Researcher: The target is an EthD family reductase from a Gammaproteobacteria bacterium. Its sequence is: MLKVLVLVHRRPGLTHEEFTRGYRDEVGPAVAQNVPGVIRYAQNHHPQQRDGSDAPWDGVGELWLADLAAWQRVQEFAASPAGQAVVDLEAKYIDRSRMTILVCDEVVMKDDGAEMPRPPQPLPADSGGAGGTASGA

The starting binder is a nanobody: QVQLAESGGGLVQPGGSLRLSCSASGGNLSVFDVGWYRQAPGKQRELVASISAYDGGKTNYADSVKGRFTISRDNVEKRVYLEMNNLKPEDTAVYYCNAKVGSKEYWGQGTQVTVSS

Backbone model:
């Protein structure tokens, strides 16, 4: 199982709060819904509002992928016309010039078998009651 | 279809300067690892400079151009530049933009740089 960590910094001129909301509520769903080959996606946020703008990151994305070929397809998606909307949305909140990507083999040292909480998945746009019940999650 | 286009080549006197530009159609150059290569007649194509898409845009330079050439990326214009200062006759070559993403690699058609008195 390949793990990709994406360390991001907020775009200059944004407050931390504006970045956090945009990254969580707009970028997160867009990546989850559109990027191919991602088995699991999670975002890591600072646990509290921070006044210090010197933090070494403003957010950390985690992608679980089957292998290196899957990661290459993610990169090719980002470069393609199909990925343009996601890349542009990222650029609205993220300073891409400061983005750091770490491609890792994950070695799990302890796992007590507990299931980790996950946010509800957004409903697909195609049929399943695009109505408001999924948005309540 | 990603296609790369170079511009900014030409004839310049020794000690002069040129700025090469690379752009892409059919793709967003800001997510590519980009390099400038050059090939003089009778020589192998060689890496001149490169800039990473990530990790703060790490750069690398051939020893022969360090201190004279600068590679940079403009994410607003979606272009990669090569600033060439203090040009020497031995810098005369066709300069190629190279862009890599995932398993894909693309080359431009090249632009001629000629340094002659």
């Amino acid at each position: 199982m390949l793990k990709v960590l994406v360390l991001v910094h907020r775009r200059p001129g944004l407050t931390h709060e504006e970045f956090t909301r945009g990254y969580r509520d707009e970028v997160g769903p867009a990546v989850a819904q559109n990027v191919p080959g991602v088995i699991r996606y999670a975002q890591n946020h600072h646990p509290q509002q921070r006044d210090g703008s010197d933090a070494p990151w403003d957010g950390v994305g985690e992608l679980w992928l089957a292998d290196l070929a899957a990661w290459q397809r993610v990169q090719e998606f980002a470069a393609s016309p199909a990925g343009q909307a996601v890349v542009d949305l990222e650029a609205k909140y993220i300073d891409r010039s400061r983005m750091t990507i770490l491609v890792c083999d994950e070695v799990v040292m302890k796992d007590d078998g507990a299931e980790m909480p996950r946010p509800p998945q957004p409903l697909p746009a195609d049929s399943g009651g695009a109505g408001g019940t999924a948005s309540g999650a | 279809q990603v296609q790369l286009a170079e511009s900014g080549g030409g004839l310049v006197q020794p000690g002069g300067s040129l700025r090469l530009s690379c752009s892409a159609s059919g793709g967003n150059l800001s997510v590519f690892d980009v390099g400038w290569y050059r090939q003089a007649p009778g020589k192998q194509r060689e890496l001149v400079a490169s800039i990473s898409a990530y990790d703060g845009g790490k750069t690398n330079y051939a020893d022969s151009v360090k201190g004279r050439f600068t590679i940079s990326r403009d994410n607003v214009e979606k272009r990669v530049y090569l600033e060439m200062n203090n040009l020497k006759p031995e810098d005369t070559a066709v300069y190629y933009c190279n862009a890599k993403v995932g398993s894909k690699e693309y080359w431009g058609q090249g632009t001629q740089v000629t340094v002659s008195s």

Where is the site?

Modeller: It spans a helical stretch of the target from Gln72 to Asp88, plus Arg96 to Ile101, which ends in a strand. Every structure and binding verdict here is computed, not measured. Numbering is sequential along each chain, with no antibody scheme.

Researcher: Each round edits the parent sequence, the best binder so far. Does the Phe32Ile, Tyr54Arg variant still hold onto the target as well as before?

Modeller: No, it is predicted to hold on less well. Ile32 in CDR1 still meets target Ala79, and Arg54 in CDR2 still meets target Ile101, but the salt bridge from framework Lys78 to target Asp88 disappears. Either edit could be responsible.

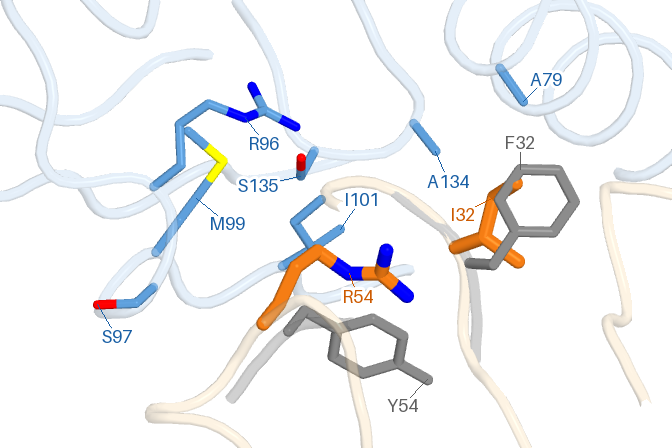
Phe32Ile and Tyr54Arg near target Ala79 and Ile101, with old side chains gray, new ones orange and target residues blue. Here and below, any dashes link polar atoms that lie close in one sampled model; only those that persist from model to model count as bonds in the text.

Researcher: Does Asp55Trp with Ser103Asn gain or lose affinity?

Modeller: It loses predicted affinity. In CDR2, position 55 trades a backbone hydrogen bond with target Met99 for packing against Leu102. In CDR3, Asn103 keeps the backbone bond to target Glu76, but its other hydrogen bond moves from Glu76 to Gln72.

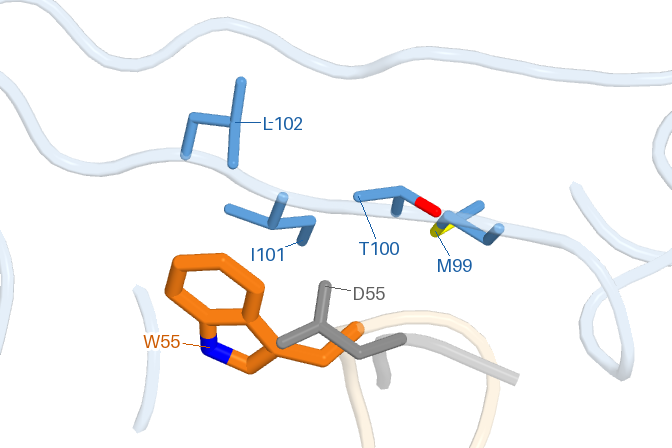
Asp55Trp beside target Met99 through Leu102.

Researcher: What about Val31Leu with Gly102Ala? Worth it?

Modeller: Probably not; binding is predicted to fall. In CDR1, Leu31 adds target Ala78 to valine's contacts with Ala79 and Val87. In CDR3, Ala102 rests on target Gln72 and Glu76, which glycine only grazes. However, binder Ser103 loses its backbone bond to Glu76, perhaps outweighing the extra packing.

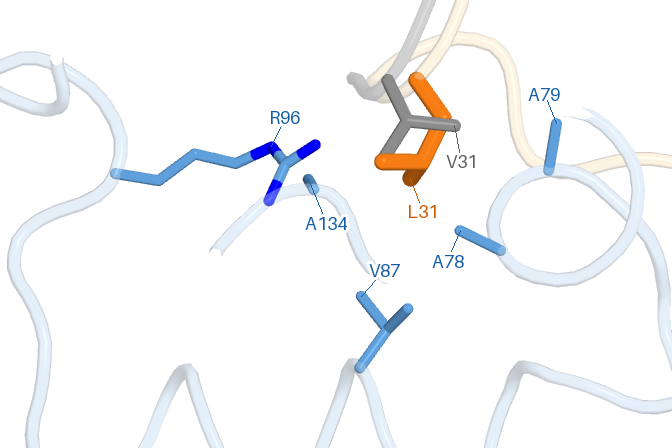
Val31Leu near target Ala78, Ala79 and Val87.

Researcher: Does Gly57Thr compromise binding?

Modeller: No, it is predicted to roughly match the parent sequence, which stays. This CDR2 position gives up a faint contact with target Ser97, while binder Asn28 gains a hydrogen bond to target Gln84.

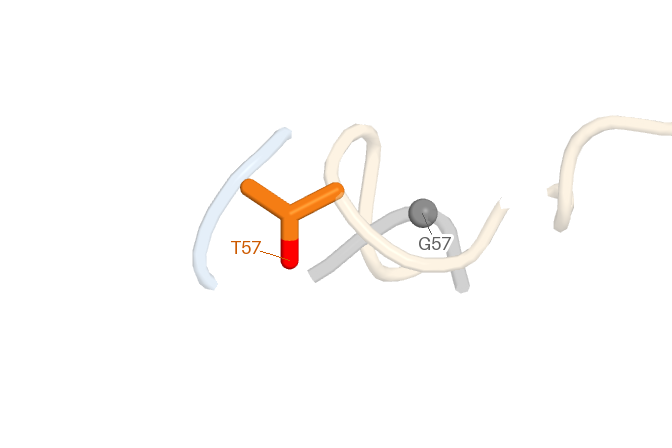
Gly57Thr, with no target residue close enough to draw.

Researcher: Which way does Val31Phe with Asp55Met shift affinity?

Modeller: Neither way; predicted affinity is about unchanged, and neither edit is kept. Phe31 retains valine's contacts and reaches target Ala78 and Arg96. Met55 loses the bond to target Met99, and binder Lys78 loses its salt bridge. Gains and losses may cancel.

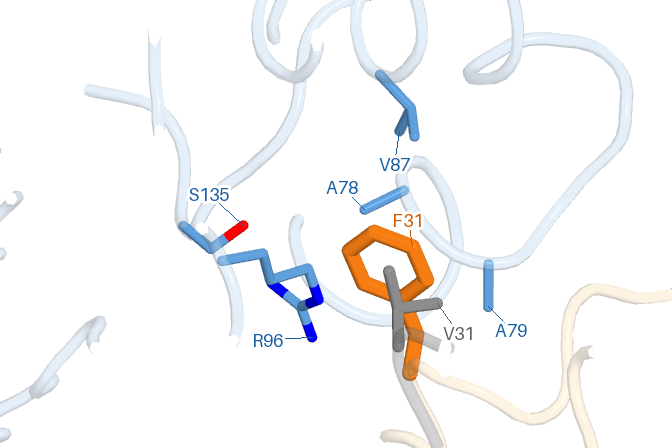
Val31Phe near target Ala78, Ala79, Val87 and Arg96.

Researcher: Does Val31Asn with Asp55Met hold on as well as the parent sequence?

Modeller: No, its predicted hold is far weaker. No reliable pose emerges, so there are no new contacts to read. Only position 31 differs from the previous variant, suggesting that polar asparagine suits the nonpolar patch at target Ala79 and Val87 poorly.

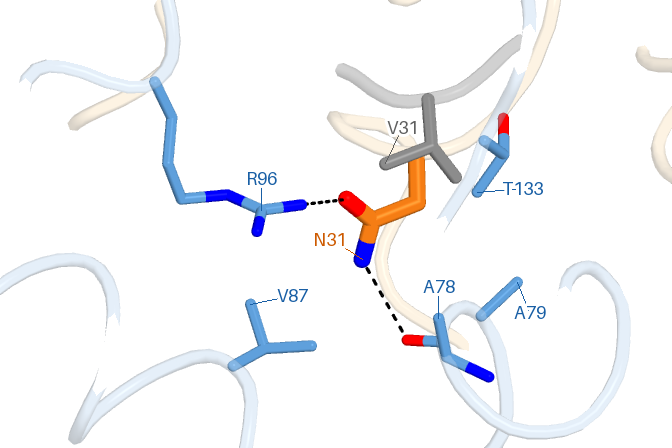
Val31Asn with target Ala78, Ala79 and Val87.

Researcher: Explain whether Gly27Ala with Asp55Gln gains or loses affinity.

Modeller: It gains predicted affinity and becomes the parent sequence. Gln55 keeps the backbone bond with target Met99, adds a hydrogen bond to the Ile101 backbone and packs against that residue. Ala27 in CDR1, like glycine, only brushes target Ala79, while binder Val31 picks up target Ala78. Glutamine's longer reach may help, but neither edit is isolated.

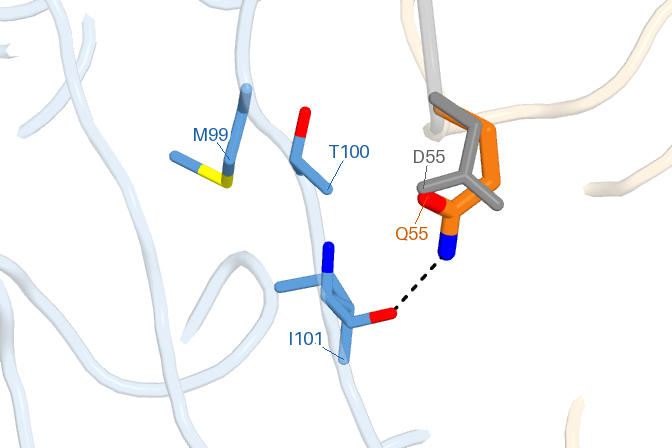
Asp55Gln beside target Met99, Thr100 and Ile101.

Researcher: Is Ser52Gly with Gln55Asp worth it?

Modeller: Not for binding; little change is expected, so the parent sequence stays. Position 52 in CDR2 has no steady target contact either way. Asp55 loses glutamine's hydrogen bonds and merely skims target Met99 and Thr100, which cautions against crediting those bonds for the previous gain.

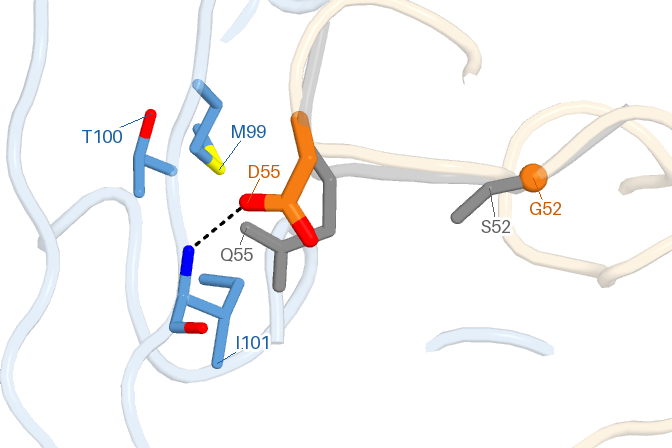
Gln55Asp and Ser52Gly with target Met99, Thr100 and Ile101.

Researcher: Does Phe32Met compromise binding?

Modeller: No, it is a predicted improvement and is carried forward. Both side chains lie against target Ala79, and binder Asn28 now packs there too. Flexible methionine may let CDR1 settle more closely than the rigid ring allows.

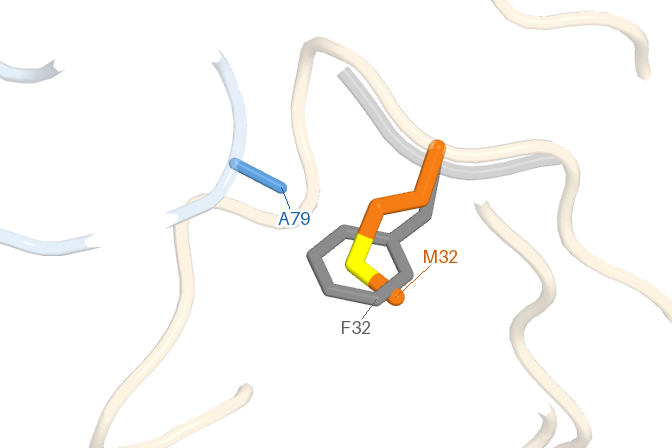
Phe32Met beside target Ala79.

Researcher: Predict the direction in which Gly102Tyr with Lys104Asp shifts affinity.

Modeller: Downward; predicted affinity drops sharply. Tyr102 turns light contacts with target Gln72 and Gln75 into packing. But where CDR3's Lys104 lies against target Glu76, Asp104 brings a like charge, and binder Ser103 loses both bonds to that glutamate. Repulsion is plausible, though tyrosine's bulk may contribute.

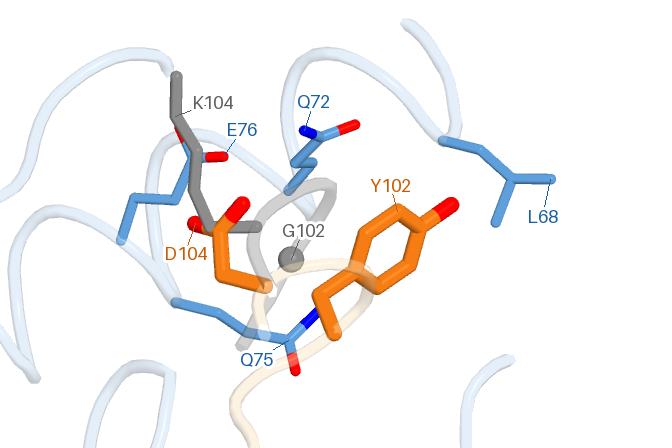
Gly102Tyr and Lys104Asp near target Gln72, Gln75 and Glu76.

Researcher: With Gly26Trp and Gln55Val, does the binder hold on as well as before?

Modeller: No, it is expected to hold on less well. Trp26 in CDR1, like glycine, hardly meets target Ala79 and Pro81. Val55 loses the hydrogen bonds to target Met99 and Ile101. The earlier Gln55Asp variant loses them without evident cost, so the contacts leave this drop unexplained.

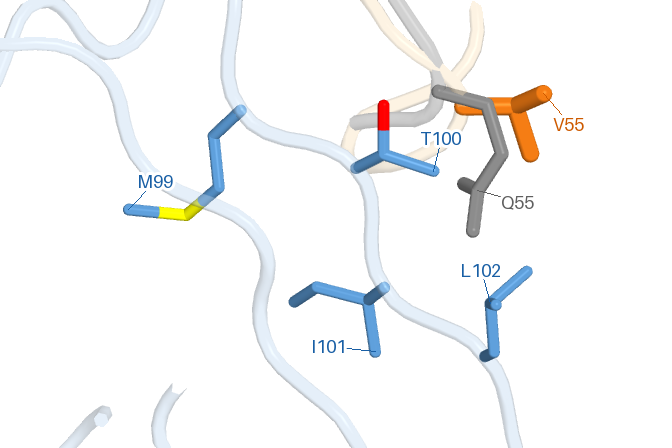
Gln55Val beside target Met99 through Leu102.

Researcher: Does Val31Gly gain or lose affinity?

Modeller: It loses a great deal of predicted affinity. Without a side chain, position 31 no longer packs against target Ala78, Ala79 and Val87. Binder Asn28's packing and Lys78's salt bridge also go. This single edit suggests that valine anchors the surrounding interface.

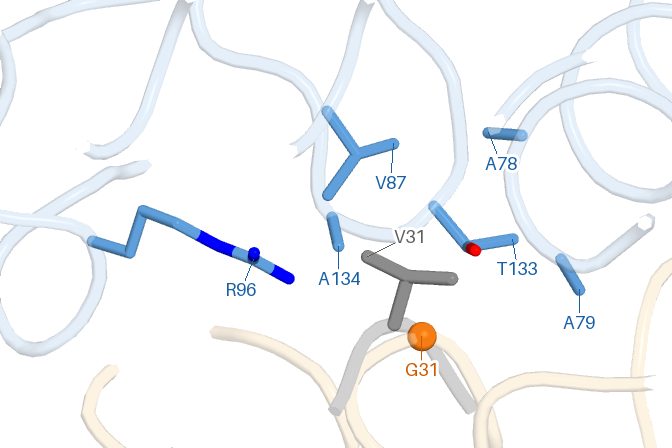
Val31Gly near target Ala78, Ala79 and Val87.

Researcher: Is Val31Ser with Met32Phe worth making?

Modeller: Probably not; binding is predicted to fall steeply. Of valine's target partners, small, polar Ser31 keeps only Ala79, and the same binder Asn28 and Lys78 contacts vanish. Phe32 still meets target Ala79 but undoes a favorable edit, so both changes may contribute.

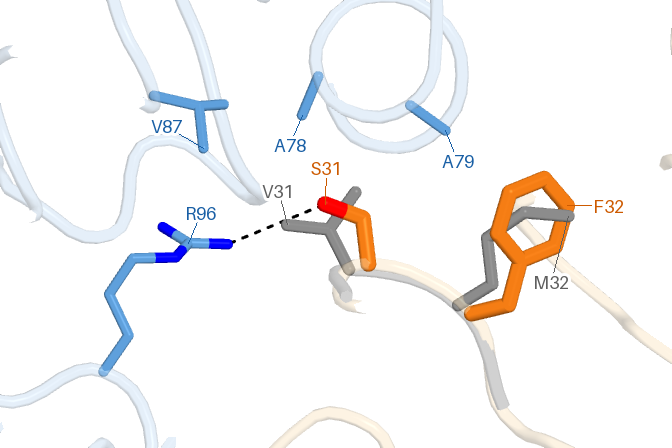
Val31Ser and Met32Phe near target Ala78, Ala79 and Val87.

Researcher: Does Val101Tyr with Lys104His compromise binding?

Modeller: Yes, severely, in the prediction. In CDR3, Tyr101 keeps valine's contacts with target Glu76 and Ala79 but loses Gln75. His104 still lies against Glu76 and adds a hydrogen bond, yet histidine is mostly uncharged. Added bulk or lost positive charge could be the cause.

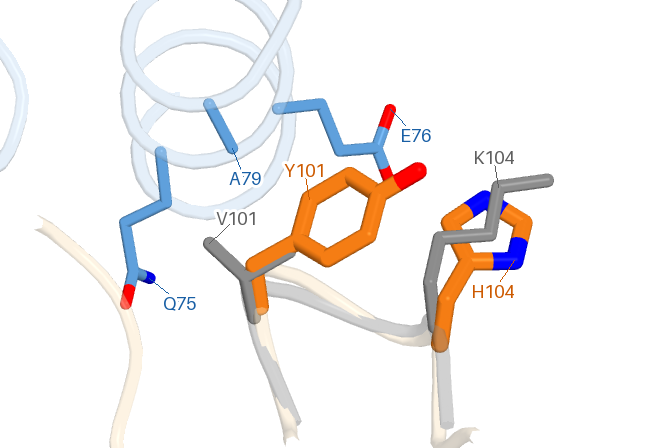
Val101Tyr and Lys104His near target Gln75, Glu76 and Ala79.

Researcher: In which direction does Gln55Leu move affinity?

Modeller: Neither; computed affinity is about the same, and Gln55 stays. Leucine gives up both hydrogen bonds and only grazes target Met99, Thr100 and Ile101, so those bonds appear dispensable.

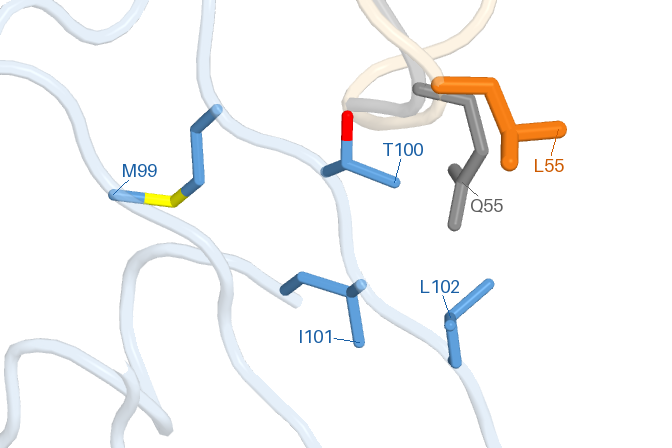
Gln55Leu beside target Met99 through Leu102.

Researcher: Does the Ser30Gln variant hold onto the target as well as before?

Modeller: Yes, about as well by prediction, and it is not adopted. Gln30 in CDR1 rests against target Val87, which serine scarcely reaches, and binder Asn28 gains packing with target Gln84. The extra contact brings no clear benefit.

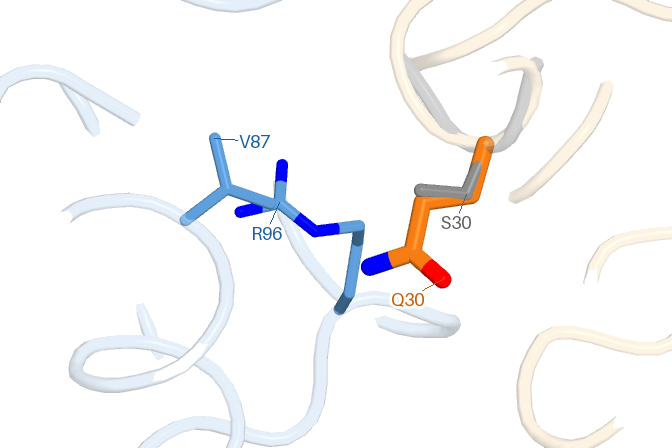
Ser30Gln near target Val87 and Arg96.

Researcher: Which design is best overall?

Modeller: The one carrying Gly27Ala, Phe32Met and Asp55Gln. It has a confidently modelled interface and is predicted to bind far better than the start. Its sequence is: QVQLAESGGGLVQPGGSLRLSCSASGANLSVMDVGWYRQAPGKQRELVASISAYQGGKTNYADSVKGRFTISRDNVEKRVYLEMNNLKPEDTAVYYCNAKVGSKEYWGQGTQVTVSS

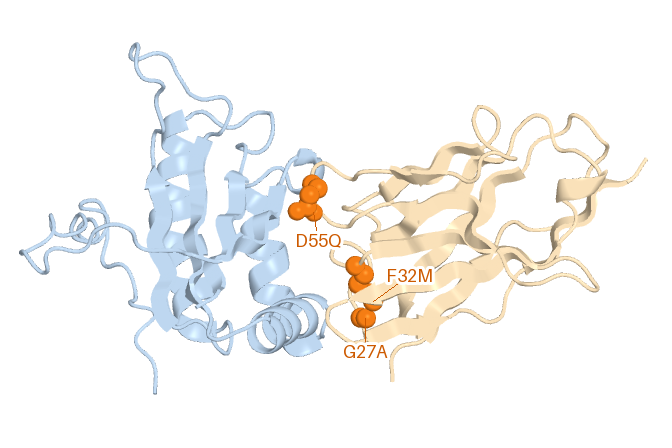
The whole final complex, with the target pale blue, the binder pale orange and side chains that differ from the start as orange spheres.

Researcher: What does this target want from a binder?

Modeller: The predictions favor a hydrophobic side chain at binder position 31, against target Ala78, Ala79 and Val87. Valine serves well and phenylalanine is tolerated in one pairing, while variants with glycine, serine or asparagine fare far worse. At position 32, methionine is preferred to phenylalanine.

Around target Glu76, they favor binder Ser103 for hydrogen bonding, positive Lys104, and compact Val101 and Gly102. Extra bulk or negative charge there looks best avoided, although that evidence comes from paired edits.

Binder Tyr54, Gln55 and Gly56 lie along target Met99 to Ile101, with position 55 also accepting leucine, and framework Lys78 pairs with target Asp88. Overall, the predictions favor preserving the hydrophobic CDR1 patch and the CDR3 contacts with Glu76 over simply adding more contact.